Substitutions in a minibinder against a DEAD/DEAH box helicase domain

The binder covers a largely hydrophobic surface formed by two exposed strands and the helices beside them, with charged residues around the rim. This surface belongs to a DEAD/DEAH box helicase domain-containing protein from Mycenaceae, and the sequence shown may be a single domain of it. All structures, and every gain, loss or lack of change described here, are computed rather than measured.

Target: MAGVAPPPGTIIPPPFDWSTRHANPWFTQSGVQKIKEKSAPVLGFELDKFQAECPARILDGQDVFCIHRTGAGKSTLISVPVIVREGTISVVVAPTNFLQRDMVASMQKKNISCIAVNSETLNEAALASPPRDLWAEAKTGVHRIIFI

Starting binder (94 residues): MEFLLFVAAKSKETLEEIREIIEELKEEYEDEDEEFFQASLPEPSLIGGDSEVLAVFPFKNPDDLFDKEFFEEKVKYSEEILRKLLEEYEDEEQ

Structure prediction before any mutation:
């Protein structure tokens, strides 16, 4: 796996201007309502208080600890920031296994591009015709959710 | 473009490991993190039983996607902070 340079890709966009993240704060009454309104058509249900307020803090650039019962709402918390704000990419480090495939399929039905990047997918990409560089793709923002 | 790093942490076993780390690093996080932590925490009533934690860290440098040390540091950081927070909520409820 050594020595493969990423292909020269599209022009890398300029760095985000982090100072503008608070110009339109999301953790406000109107921001939370906007999150609910934008996400409901994509999700097929309306977010509850926790489901909307946690993404609002995330979108405002806070380090956030979202604590919830096992099996409840994890995919929602990962997807909502991507749904409601252009240019947002969720990168997920999951403990072990296969959850990635079901979430990828679910998001693709909603026209949200998702990939998994692991030894298996990197090998498949290198053998593809033409070969793909998944890390280069991830850096361009073409994939909105990336499982590692 | 903005990247959001989601790190999943599980249950009490992870919290007990973080507790040991926090005790060793307490001086480094003493005043910096308590106020920040409070502003970032969702509803505390969700703590207890079998739980999952999603620690979320915004970053903007795409080169960090190649950086295993970056991810490992964020995992350690999230576990340390979570343990401290759970102790505070348990004390307040009693």
């Amino acid at each position: 796996m050594a020595g493969v340079a990423p292909p020269p890709g599209t022009i890398i966009p300029p760095p985000f201007d982090w100072s503008t993240r608070h110009a339109n704060p999301w953790f406000t009454q109107s921001g939370v309502q906007k999150i609910k309104e934008k996400s409901a058509p994509v999700l097929g249900f309306e977010l509850d208080k926790f489901q909307a307020e946690c993404p609002a803090r995330i979108l405002d650039g806070q380090d956030v600890f979202c604590i919830h019962r096992t099996g409840a709402g994890k995919s929602t918390l990962i997807s909502v920031p991507v749904i409601v704000r252009e240019g947002t990419i969720s990168v997920v480090v999951a403990p072990t296994n296969f959850l990635q495939r079901d979430m990828v399929a679910s998001m693709q039905k909603k026209n949200i591009s998702c990939i998994a990047v692991n030894s298996e997918t990197l090998n498949e990409a290198a053998l593809a015709s033409p070969p793909r560089d998944l890390w280069a793709e991830a850096k361009t923002g073409v994939h909105r959710i990336i499982f590692i | 473009m903005e990247f959001l790093l989601f790190v999943a942490a599980k249950s009490k076993e992870t919290l007990e490991e973080i507790r040991e780390i926090i005790e060793e690093l307490k001086e480094e996080y003493e005043d910096e993190d308590e106020e920040f932590f409070q502003a970032s925490l969702p509803e505390p009533s969700l703590i207890g039983g079998d739980s999952e934690v999603l620690a979320v860290f915004p970053f903007k440098n795409p080169d960090d996607l190649f950086d295993k040390e970056f991810f490992e540091e964020k995992v350690k950081y999230s576990e340390e902070i979570l343990r401290k927070l759970l102790e505070e909520y348990e004390d307040e409820e009693q």

The binder's first strand pairs with target I89 to V93, and its third with target V64 to H68. Each mutant is made from and compared with the baseline, the best design so far. Residues belong to the binder unless marked as the target's.

The first mutant is A39L/F71I. A39, in the second strand, grazes target R57, while F71, in the third helix, rests against target V93 and I148. Predicted binding is stronger, and this mutant becomes the baseline. L39 reaches target F65, and I71 keeps only target I148. The added hydrophobic contact may explain the gain, but neither substitution is tested alone.

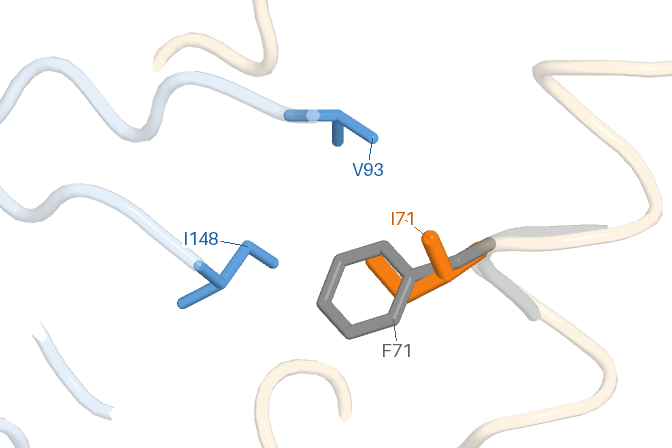
F71I near target V93 and I148, with the old side chain in gray, the new one in orange and target residues in blue. In every panel, a dashed line is a polar contact in that particular model; the text goes by what most predictions agree on, which may be fewer bonds.

In L4S/E17K/E35Y, the first-strand residue L4 sits against target I58, P81 and T88, whereas E17 and E35 have no lasting contacts. The model finds this mutant far less likely to bind and cannot place it reliably. A small, polar serine probably leaves the hydrophobic site unfilled, although the other substitutions may contribute.

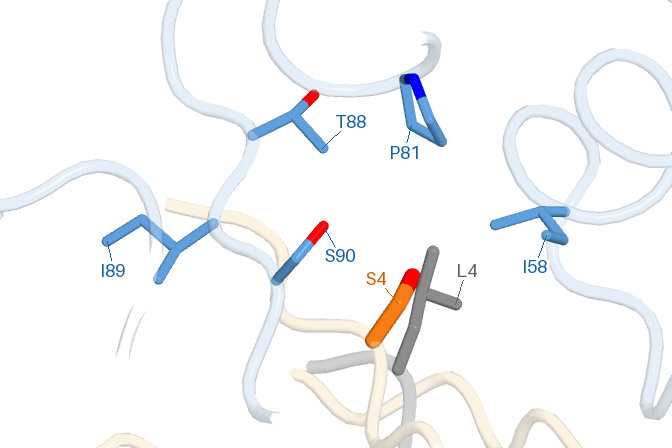
L4S with target I58, P81, T88, I89 and S90.

F3L/L41F/G48T alters F3, which lies on target I89, and two loop residues, L41 against target I67 and G48 at the edge of target R69. The combination is expected to hurt. L3 retains its partner, but F41 and T48 only brush the target, and M1 loses target W18, T140 and G141. A looser fit at position 41 and the N-terminus may be responsible.

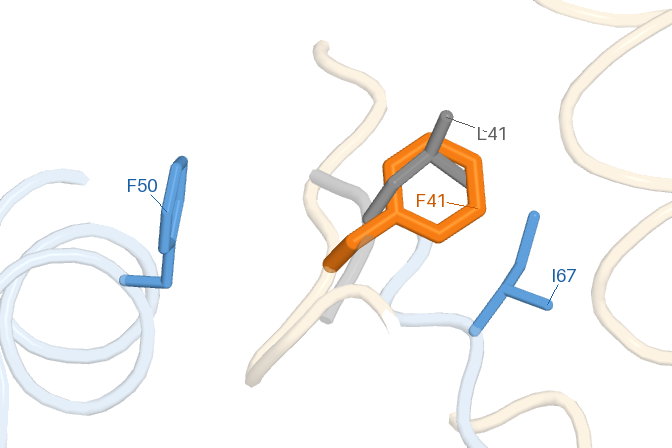
L41F with target F50 and I67.

E2K/Q38V/S40E replaces three polar residues. E2 forms salt bridges with target R21 and R85, Q38 hydrogen-bonds to target R57, and S40 touches target C54; all three also pair with the target's backbone. Predicted binding is much weaker, and no dependable complex emerges. Lysine beside two arginines could be repelled, and glutamate could crowd position 40.

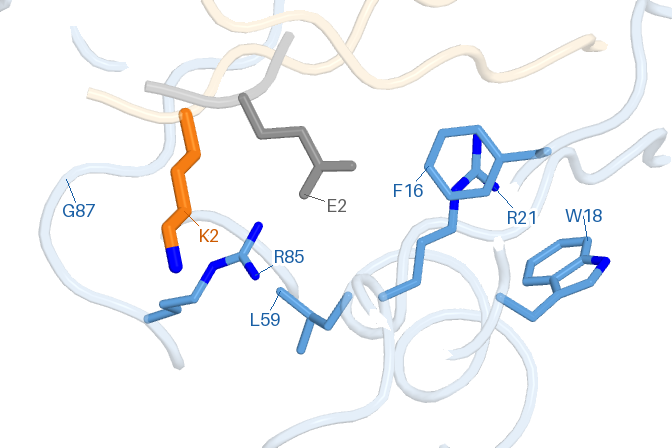
E2K with target W18, R21 and R85.

E2N changes the same salt-bridging glutamate on its own. Predicted binding is about the same, and the baseline stays. N2 loses the salt bridges but touches target R85 and keeps the backbone bonds to target G87 and I89, suggesting that the negative charge is dispensable.

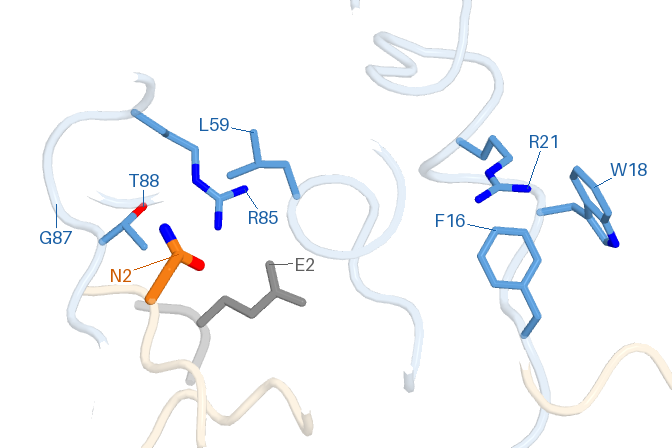
E2N with target R21, R85 and G87.

S78I enlarges a third-helix residue that just reaches target F65. It is predicted to diminish binding. I78 makes fuller contact with that ring, but P42 loses target F50 and L65 loses target W135. The bulkier side chain may disturb the fit elsewhere.

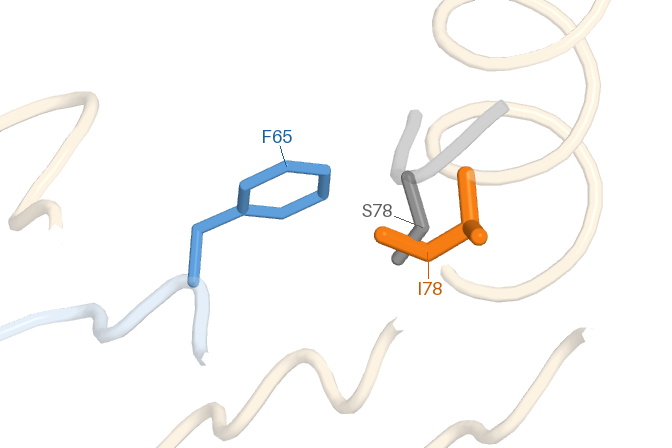
S78I beside target F65.

E34I changes a second-strand residue with no regular target partner. The mutant is more likely to bind, by the model, and is carried forward. I34 meets target F65 and the pose shifts: E35 and F37 now make the backbone bonds previously made by Q38 and S40, and E35 gains a salt bridge to target R57. Isoleucine, hydrophobic and well suited to strands, plausibly favors this new alignment.

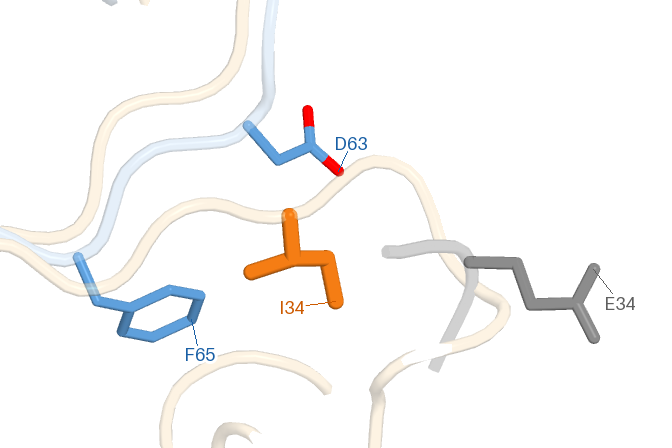
E34I with target D63 and F65, the earlier binder superimposed on the new pose.

P58, in the third strand, lies against target G61 and Q62. The substitution P58Q is expected to hurt. Glutamine only skims target I58, L59, G61 and R85, so the compact proline ring probably fits this turn better.

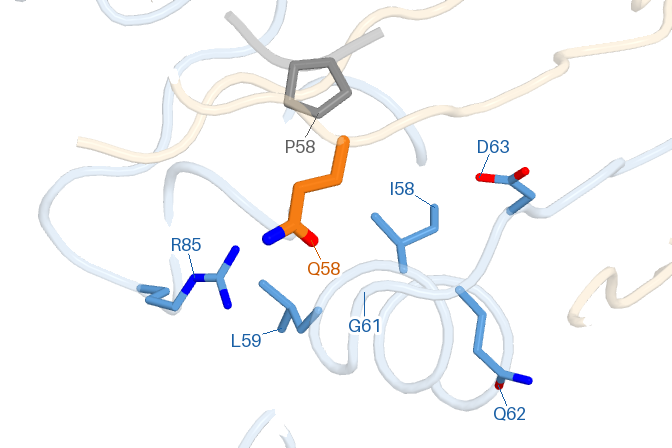
P58Q with target I58, L59, G61, Q62 and R85.

F36A/F37T replaces two second-strand aromatics. F36 touches target F65, while F37 covers target E53, C54 and R57 and pairs with the target's backbone. The pair is predicted to diminish binding sharply. Both new residues make only marginal contact with target F65, and the backbone bonds at position 37 disappear. Small side chains apparently cannot hold this strand in place.

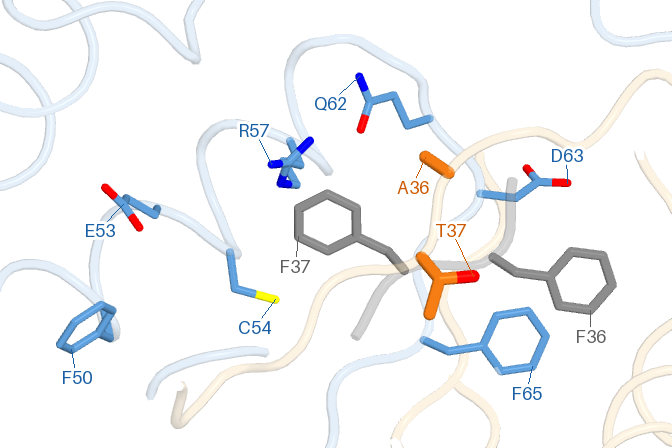
F36A/F37T with target E53, C54, R57 and F65.

In I22L/E35K/F36V, the original residues are I22 against target I67, E35 in salt bridges with target R21 and R57, and F36 against target F65. Predicted binding is far weaker. L22 keeps its contact, but K35 brings positive charge close to target R57, and V36 scarcely reaches the target. Repulsion and lost aromatic surface are both plausible causes.

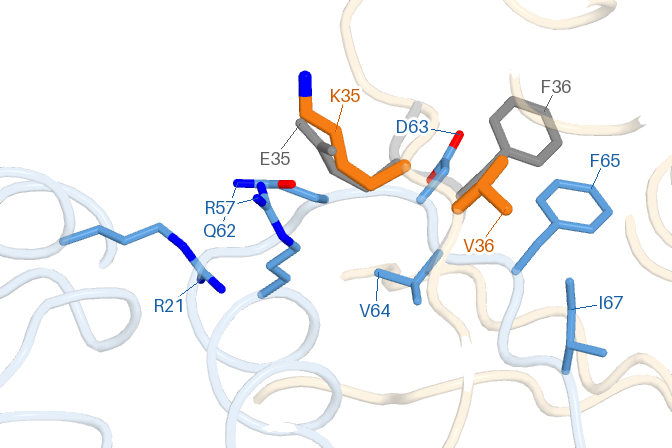
E35K/F36V with target R21, R57, F65 and I67.

D63E lengthens a second-helix residue that forms a salt bridge with target K139. The expected effect is neutral, leaving the baseline in place. The bridge persists, so either acidic side chain seems adequate.

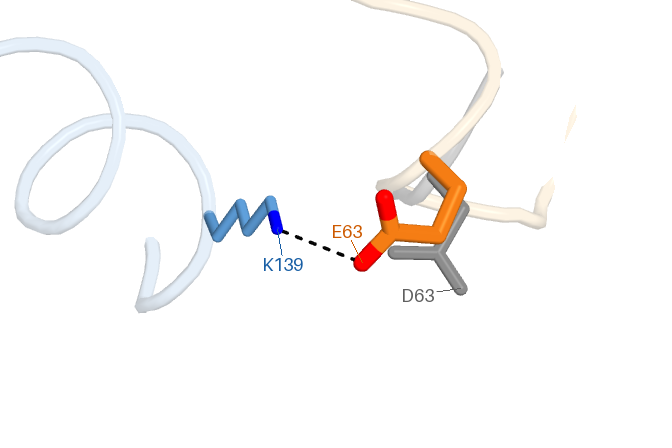
D63E beside target K139.

F36L/L41I/V53P involves F36 against target F65, L41 with no consistent contact in this pose, and V53 against target F65 and I67. By the model, the mutant is much less likely to bind, and its position on the target is unresolved. Proline lacks a backbone NH and may distort the third strand, though the F36 ring is lost as well.

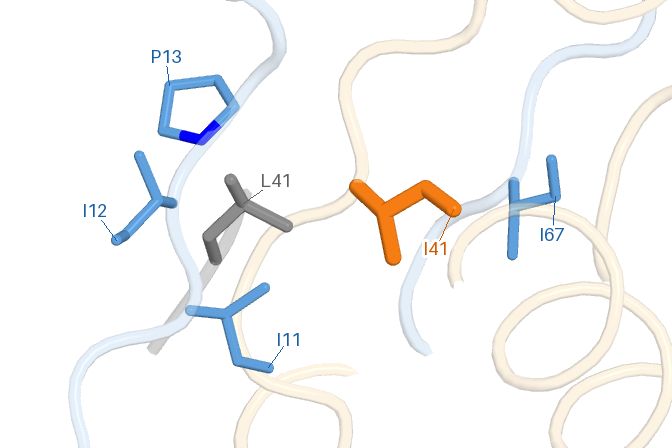
L41I with target I11, I12, P13 and I67, the mutant superimposed on the baseline pose.

L39Y/E52Y/P58D changes L39, nestled among target F50, C54, C66 and L77; E52, salt-bridged to target K74; and P58, beside target G61 and Q62. Predicted binding is weaker. Y39 hydrogen-bonds to the backbone of target Q51 but leaves target F50 and C66. Y52 loses its salt bridge, while D58 leaves the turn and forms one with target R21. The new contacts seem not to offset the lost ones.

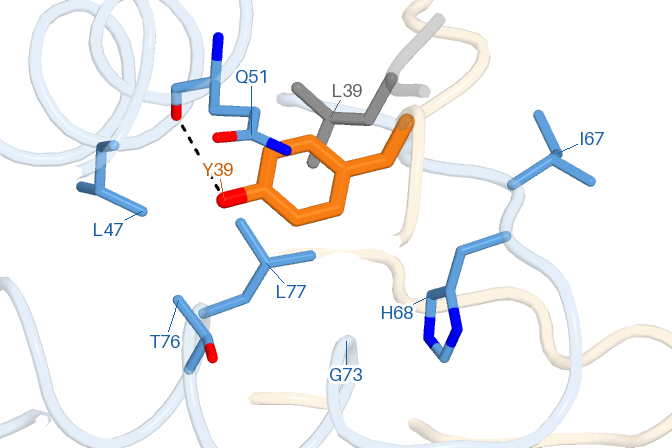
L39Y with target Q51, H68, G73 and L77.

E35L alters only the glutamate that pairs with target R21 and R57. It is expected to hurt. L35 keeps its backbone bonds and still touches target R57, so the likely cost is giving up the salt bridges without gaining a contact in return.

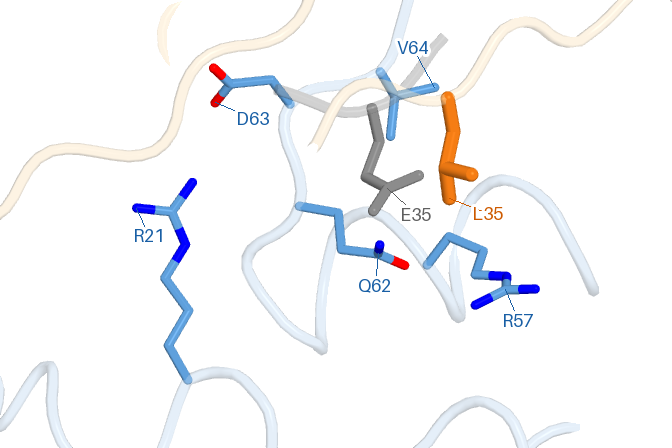
E35L with target R21, R57, Q62 and D63.

V75L extends a third-helix residue that lightly touches target V93. This mutant is less likely to bind, by the model. L75 makes firmer contact with target V93, while M1 loses target I89. These contacts offer no clear explanation.

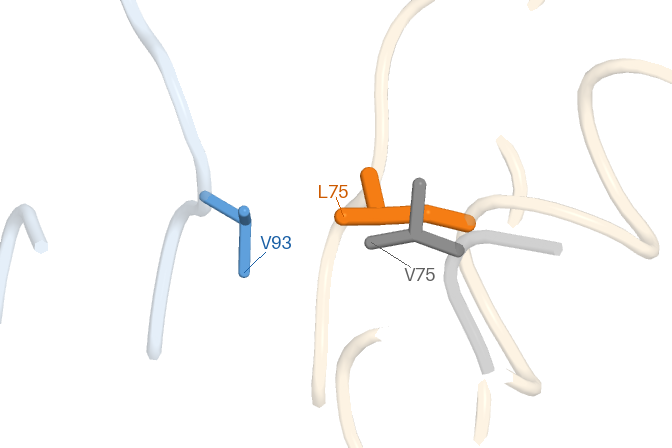
V75L beside target V93.

L15D/E35Y/L46E changes L15, in the first helix against target I67 and H68; the salt-bridging E35; and L46, a loop residue without a stable partner. The combination is predicted to boost binding and becomes the baseline. D15 forms a salt bridge with target R69, Y35 lies against target R57 and Q62, and E46 remains unengaged. The new charge pair and broad ring may compensate for the lost E35 bridges, but their shares are unknown. E35Y also appeared alongside L4S, which suggests that context matters.

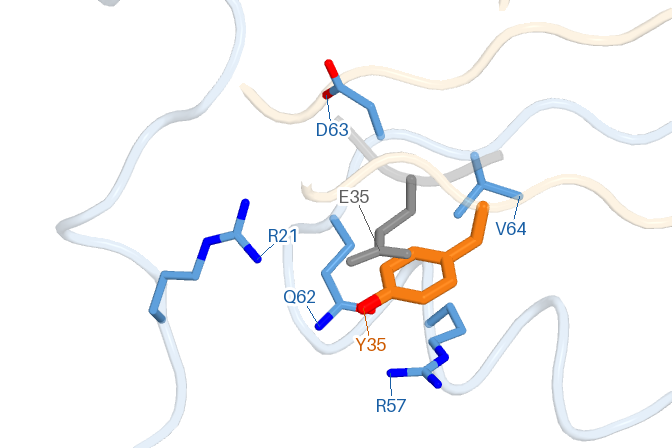
E35Y with target R21, R57, Q62 and D63.

M1W enlarges the N-terminal residue, which rests on target I89 and T140. Predicted binding is much weaker. W1 keeps both partners and adds target G87 and G141, so the contacts do not account for the drop; the rigid ring may simply fit poorly.

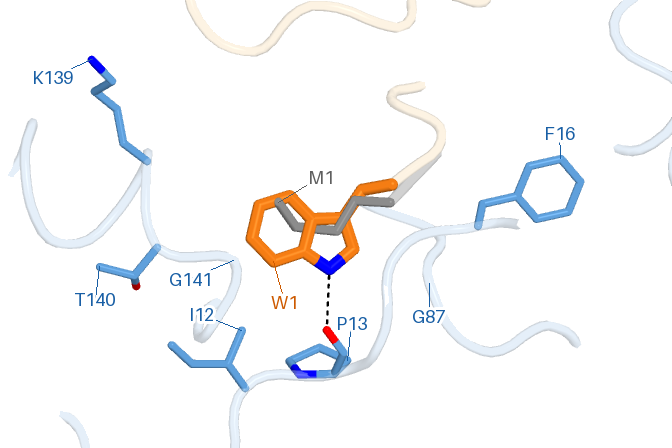
M1W with target G87, T140 and G141.

The best design overall carries L15D/E34I/E35Y/A39L/L46E/F71I. The model gives it a confident interface and finds it far more likely to bind than the starting binder.

Final binder: MEFLLFVAAKSKETDEEIREIIEELKEEYEDEDIYFFQLSLPEPSEIGGDSEVLAVFPFKNPDDLFDKEFIEEKVKYSEEILRKLLEEYEDEEQ

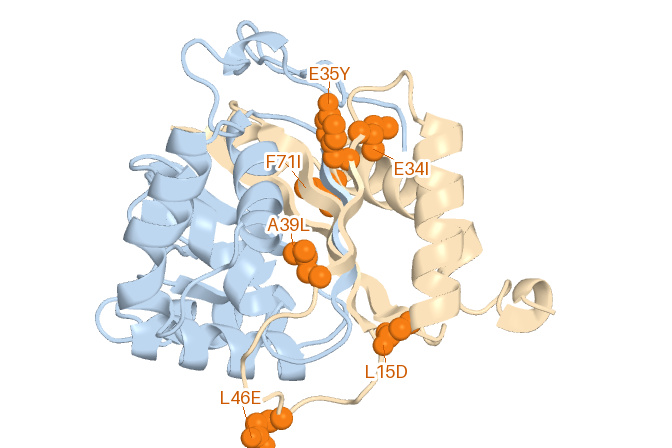
The final complex, with the target in pale blue, the binder in pale orange and side chains that differ from the start as orange spheres.

The predictions favor a binder that pairs with the target's exposed strands through positions 2 to 6, 35 to 39 and 52 to 56, and covers the adjoining surface with well-fitted hydrophobic side chains. L4 and F6 fill the patch around target I58, L77, I78 and P81. I34 and F36 cover target F65, while F37 and L39 lie against target F50, C54 and C66. Of these, only I34 is supported by a single substitution.

At the rim, the favored design places acidic residues at 15, 52 and 63, opposite target R69, K74 and K139. Position 2 tolerates neutral asparagine, position 35 takes glutamate or, in the final combination, tyrosine, and position 58 does best with proline. The predictions disfavor extra bulk at 1, 75 and 78 and leucine at 35. On evidence from combined substitutions, they also disfavor smaller side chains at 4, 36 and 37, lysine near the target's arginines, and proline at 53.